The target is glutaredoxin from Thermodesulfobacteriota.

Target sequence: MALEIRIYTLSTCSHCKAAKEFLNECGASYDCIELDLLAGEERVDRLNEVIRYNPSISFPTILVGDEVIVGFQEQRLREVLEL

Starting minibinder sequence: SEFAIKAMRAVKRLYRRAFTDAEARRQFRRVLEEMRRYFRENGGSYQFLVTALESLLAEIEAAQ

Predicted complex (target, then binder):
Amino acid sequence: MALEIRIYTLSTCSHCKAAKEFLNECGASYDCIELDLLAGEERVDRLNEVIRYNPSISFPTILVGDEVIVGFQEQRLREVLEL
Amino acid sequence: SEFAIKAMRAVKRLYRRAFTDAEARRQFRRVLEEMRRYFRENGGSYQFLVTALESLLAEIEAAQ
Repeated sequence: MALEIRIYTLSTCSHCKAAKEFLNECGASYDCIELDLLAGEERVDRLNEVIRYNPSISFPTILVGDEVIVGFQEQRLREVLEL
Repeated sequence: SEFAIKAMRAVKRLYRRAFTDAEARRQFRRVLEEMRRYFRENGGSYQFLVTALESLLAEIEAAQ
């Protein structure tokens, strides 16, 4: 079963950029939610998503299937993605 | 933390109501004040969250 990947980012976050570059180089398909570009109720909904997975609300927050990876942890991502 | 999760649930329930219901608006402000206090005492990454909620409250108040 293919793993779903979602990454929560801020547009000014260098670790978020690094994480996206890593996923791109791996050829991974992922859904990127850039929180600081959202407004209104959508921002509330997405913040509620992040806090449920990562109560410290730090970026990036990366979901791979059922796994939550806080920050750009390259080795952890390789392990979960079986690279 | 459990506090931040509860606060965000309250914000979600209050957000749309706060545009038309003064009591919901007051509760939204109270949640934000409690979050500011919590963030000040605990530091860390909550600053973006507080700023985002301040922006939402400003939208609600501008609609009055």

All structures and substitution effects described here come from computation, and none has been measured experimentally.

## Mutant 1: M8F

Binder substitution M8F is predicted to weaken binding relative to the starting design, which remains the reference. In helix 1, M8 packs against target L47, N48 and I51, whereas the mutant cannot be placed reliably. A rigid ring may fit this patch less well than flexible methionine.

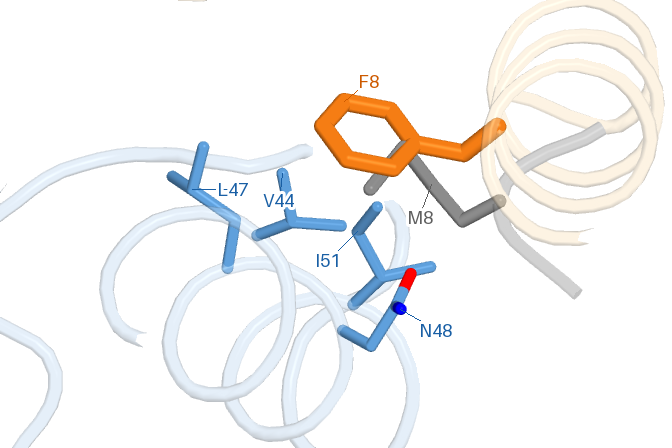
M8F beside target V44, L47, N48 and I51, with the old side chain gray, the new one orange and target residues blue. Here and below, any dashes link polar atoms that lie close in one sampled model; only those that persist from model to model count as bonds in the text.

## Mutant 2: S45A

With S45A, predicted binding is essentially unchanged, and the substitution is not kept. Binder loop residue S45 hydrogen-bonds to the backbone of target S56 and I57. Alanine lacks the hydroxyl, suggesting that this group adds little, although the mutant's pose is uncertain.

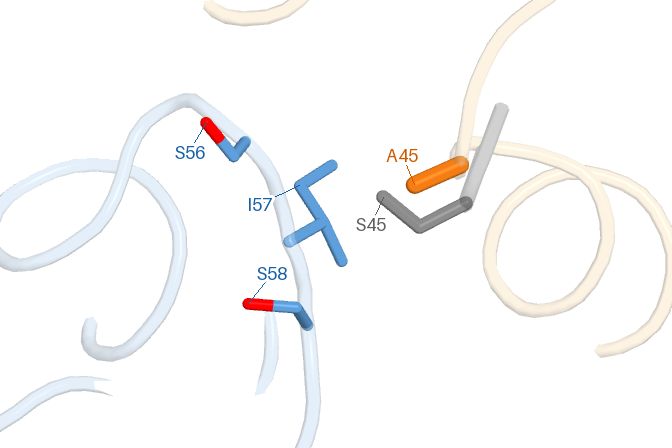
S45A with target S56, I57 and S58.

## Mutant 3: A10E, F19K, S55I

The combination of A10E, F19K and S55I is inferior by the score and is dropped. Binder A10 and F19 in helix 1 have no consistent target contact, and S55 in helix 3 only grazes target R43. These contacts do not explain the loss, and the mutant gives no dependable pose.

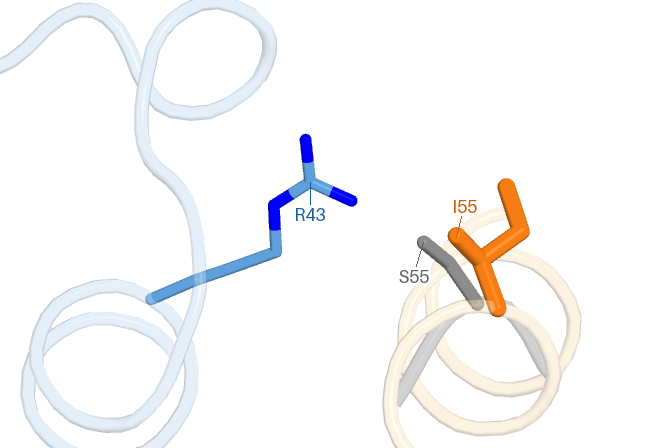
S55I near target R43, overlaid on the reference pose.

## Mutant 4: Y15Q, Y46I, L56A

Together, Y15Q, Y46I and L56A reduce predicted binding, so the reference stands. Binder Y15 lies against target G40 and E41, and binder L56 against target G40 and V44. Binder loop residue Y46 contacts target I57 and hydrogen-bonds to the backbone of target P55. Smaller side chains probably sacrifice packing, but the new contacts are unresolved and the effects cannot be separated.

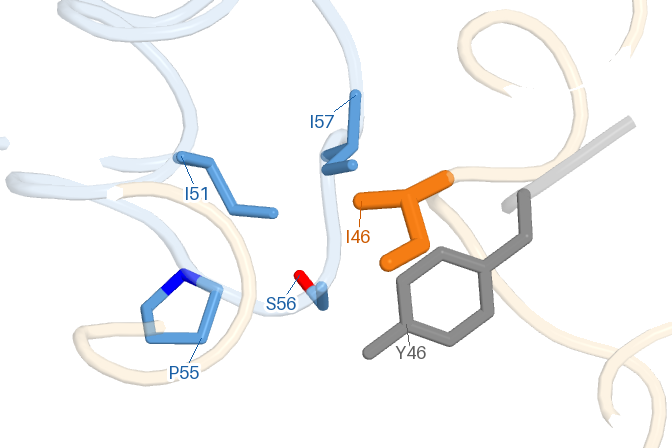
Y46I with target I51, P55, S56 and I57, overlaid on the reference pose.

## Mutant 5: S55K

S55K is predicted to strengthen binding and is carried into the new reference. Where serine scarcely reached target R43, lysine places a like charge nearby, which does not explain a gain. Binder V11 and Y15, however, both acquire packing against target V44, so the benefit may come from a change in how helix 1 sits.

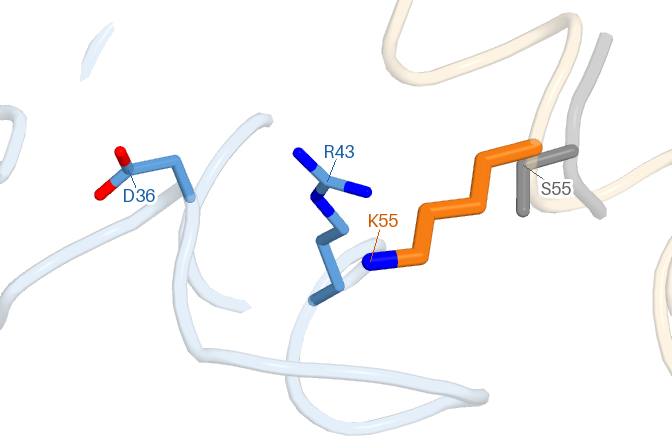
S55K with target D36 and R43.

## Mutant 6: M8F

When M8F is made on the S55K background, predicted binding is much weaker, and methionine stays. Here binder M8 contacts target L47 and I51 and makes a backbone hydrogen bond to target N48. Phenylalanine again leaves the pose uncertain, consistent with a poor fit for the ring.

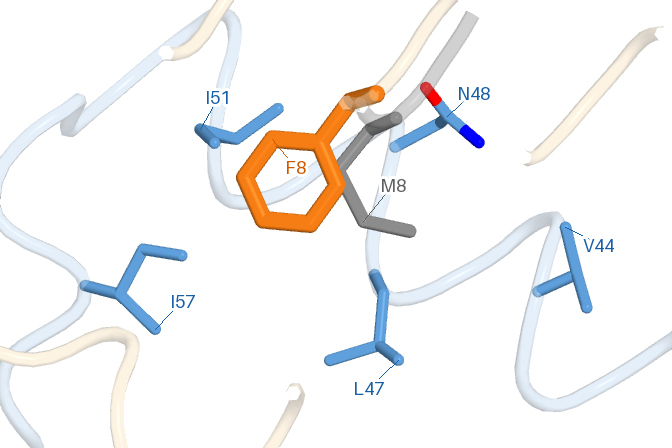
M8F among target V44, L47, N48, I51 and I57, overlaid on the reference pose.

## Mutant 7: R16A, L49G, L56Y

Combining R16A, L49G and L56Y is predicted to be highly damaging, and none is retained. The substitutions remove binder R16's salt bridge to target E41 and binder L49's packing against target L47 and I57. Glycine may also destabilize helix 3, and tyrosine may crowd target G40 and V44. With no reliable pose, each remains a possible cause.

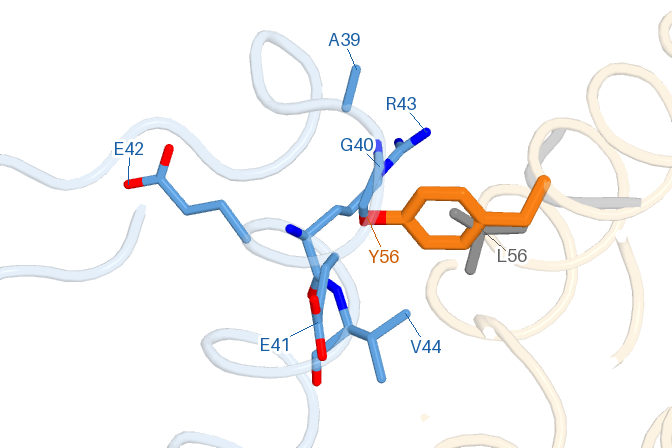
L56Y beside target A39 through V44, overlaid on the reference pose.

## Mutant 8: K12N

K12N greatly reduces predicted binding and is discarded. From helix 1, binder K12 forms salt bridges with target E41 and D45 and rests against target V44. The mutant's placement is unclear, but short, neutral asparagine probably supplies neither the reach nor the charge that suits this acidic patch.

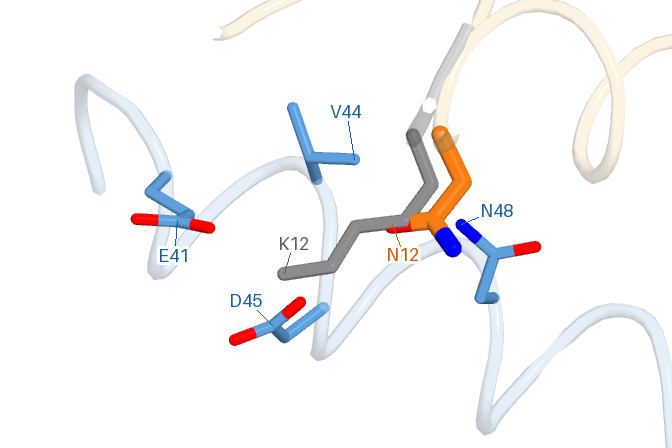
K12N with target E41, V44, D45 and N48, overlaid on the reference pose.

## Mutant 9: F3Y

F3Y is inferior to the reference by the score and is not adopted. Binder F3, near the start of helix 1, has no persistent target contact, and the mutant cannot be positioned with confidence. The contacts do not explain the cost of the added hydroxyl.

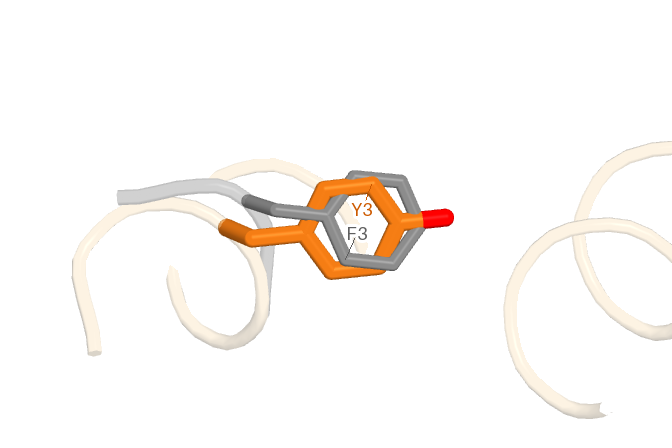
F3Y overlaid on the reference pose, with no target residue close enough to draw.

## Mutant 10: Y15Q

With Y15Q alone, predicted binding is far weaker, so tyrosine is retained. In helix 1, binder Y15 covers target G40, E41 and V44. Glutamine's contacts are undetermined, but a broad aromatic ring plausibly suits the surface exposed around a glycine better than a narrow polar chain does.

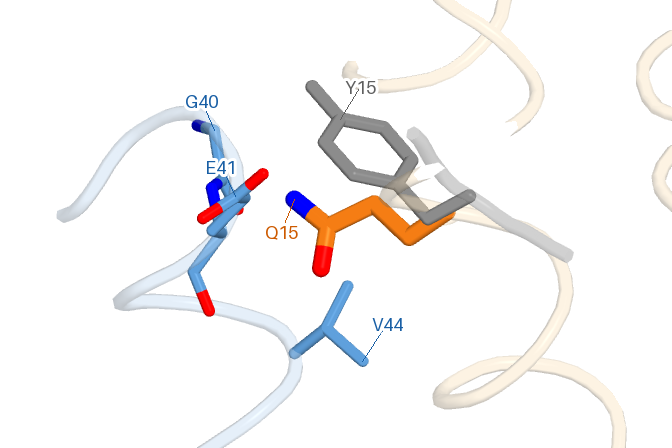
Y15Q with target G40, E41 and V44.

## Mutant 11: R16L

R16L is predicted to weaken binding sharply, and the reference is unchanged. Binder R16 in helix 1 both packs against target E41 and pairs with its charge, while the mutant has no well-defined pose. Leucine offers nonpolar bulk but cannot form a salt bridge, suggesting that charge matters here.

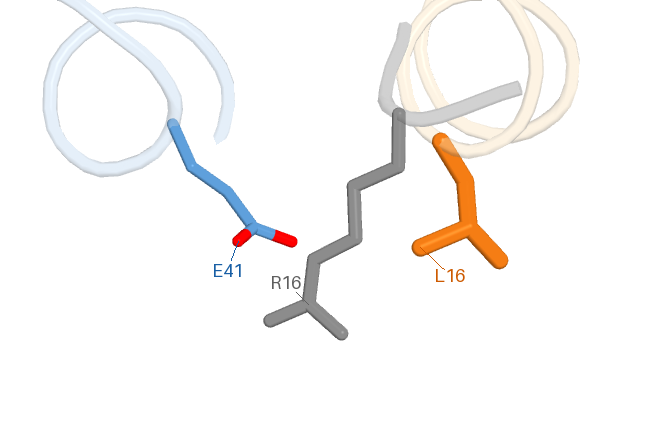
R16L beside target E41, overlaid on the reference pose.

## Mutant 12: A4I

A4I improves predicted binding and joins S55K in the reference. Both alanine and isoleucine at this helix 1 position contact target I51. Since the partner is the same, the larger branched side chain probably helps by burying more of that hydrophobic surface.

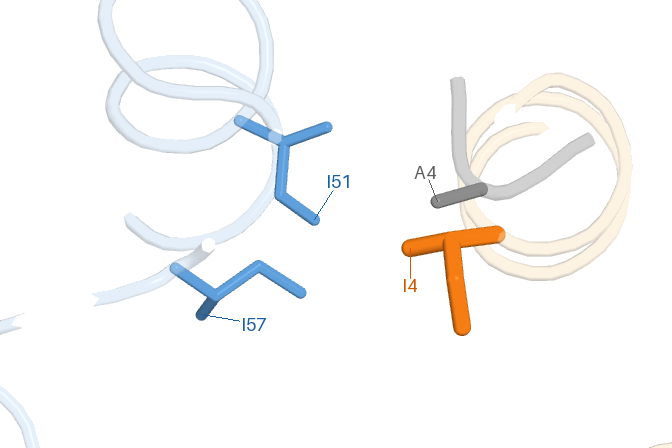
A4I with target I51 and I57.

## Mutant 13: E2H, E33A, L56S

With E2H, E33A and L56S, predicted binding is much stronger, and all three enter the reference. Binder positions 2 (helix 1) and 33 (helix 2) make no stable target contact before or after. At position 56 in helix 3, packing against target G40 and V44 gives way to a hydrogen bond with target R43.

Binder E59 also gains a salt bridge to target R43, and binder K55 loses its like-charge approach to that arginine. Elsewhere, binder M8 gains packing against target N48, while binder K12 loses its salt bridge to target E41. A better polar environment for the target arginine may explain the gain, but no mutant isolates L56S, and removing the two glutamates could contribute.

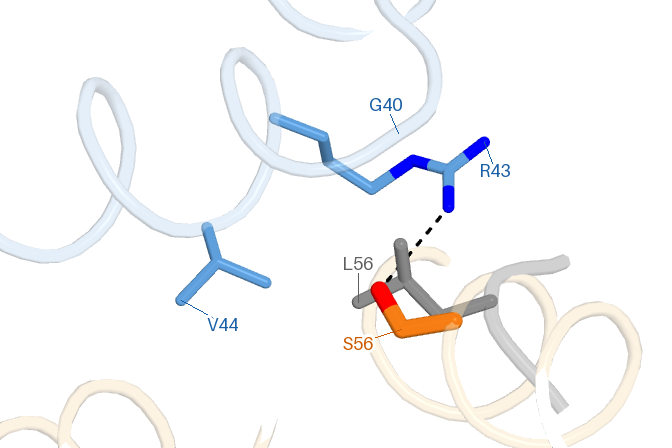
L56S with target G40, R43 and V44.

## Mutant 14: V11W

V11W reduces predicted binding and is not kept. In helix 1, valine contacts target V44, and tryptophan extends this to target R43 and L47. However, binder I4 loses target I51, and binder F48 loses target L35 and D36. The bulky ring appears to gain local contact by displacing other parts of the interface.

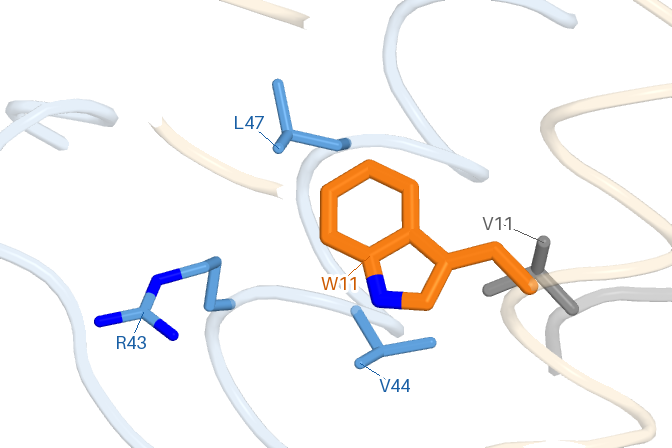
V11W with target R43, V44 and L47.

## Mutant 15: I5V

I5V is predicted to be tolerated, with no clear gain, so the reference keeps isoleucine. Binder I5 in helix 1 only brushes target I51 and P55, while valine settles against P55. This peripheral position seems to accept either branched side chain.

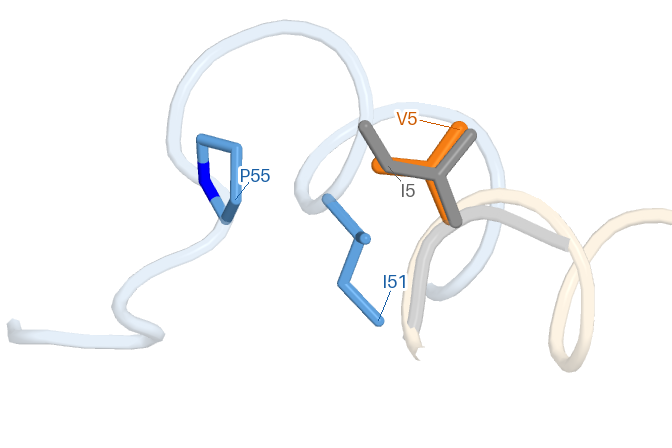
I5V with target I51 and P55.

## Mutant 16: E59V

E59V is far inferior by the score and is set aside. Binder E59 in helix 3 hydrogen-bonds to the backbone of target G40 and forms a salt bridge with target R43. A valine side chain can do neither, which probably accounts for the loss, although the mutant's pose is unresolved.

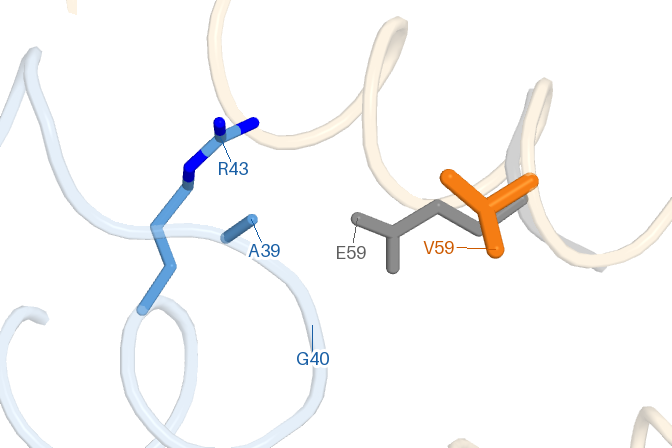
E59V with target A39, G40 and R43.

## Mutant 17: F3Y, M8F, V31K

F3Y, M8F and V31K together are predicted to weaken binding and are not carried forward. Binder positions 3 and 31 (helix 2) lack lasting target contacts in both designs. Binder F8 keeps target L47 and I51 but loses N48. Binder V11, F48 and L49 also lose contact with target V44, I57 and L47, respectively. M8F may disturb the fit, but F3Y was also unfavorable alone, so the cause may be shared.

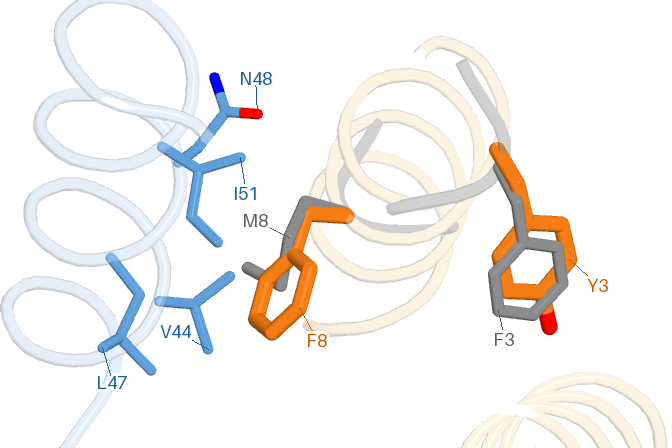
M8F and F3Y, with target V44, L47, N48 and I51.

## Mutant 18: E59F

E59F is predicted to be severely damaging, and glutamate stays. Phenylalanine cannot reproduce the polar bonds to target G40 and R43, and no trustworthy pose emerges. The similar results with valine and phenylalanine point to loss of the carboxylate more than to side-chain size.

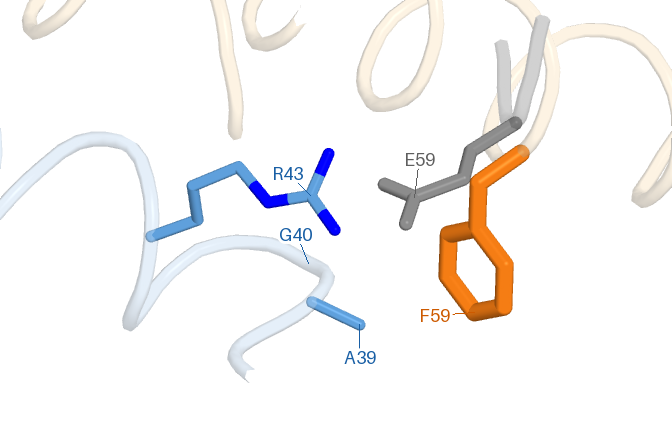
E59F with target A39, G40 and R43.

## Final design and target preferences

The best design is mutant 13, which carries E2H, A4I, E33A, S55K and L56S. Its predicted binding is much stronger than that of the starting design, and its interface is modelled with confidence.

Final sequence: SHFIIKAMRAVKRLYRRAFTDAEARRQFRRVLAEMRRYFRENGGSYQFLVTALEKSLAEIEAAQ

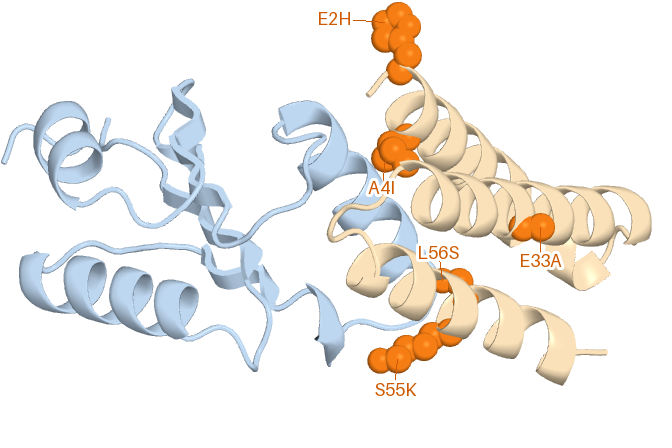
The final complex, with the target pale blue, the binder pale orange and side chains that differ from the start as orange spheres.

The predictions favor a hydrophobic center bordered by complementary polar groups. Aliphatic binder residues I4, M8 and L49 together cover target L47, I51 and I57, while compact binder V11 meets target V44. Aromatic binder Y15 lies over target G40, E41 and V44. Binder F48 reaches target L10, L35, D36, L47, I57 and F59, and binder Y46 contacts target S56 and I57, although neither aromatic residue is tested alone.

At the border, the predictions favor long cationic side chains at binder positions 12 and 16, opposite target D45 and E41. They also favor glutamate at binder position 59, facing target R43 and the G40 backbone. Serine at binder position 56 bonds to the same arginine, though its support comes only from a combined mutant. Lysine at binder position 55 is favored, possibly for an indirect reason.

The predictions disfavor bulky rings at binder positions 8 and 11, loss of the ring at 15, and neutral replacements at 12, 16 and 59. Added bulk appears useful where it extends existing packing, as at position 4, and costly where it displaces contacts elsewhere.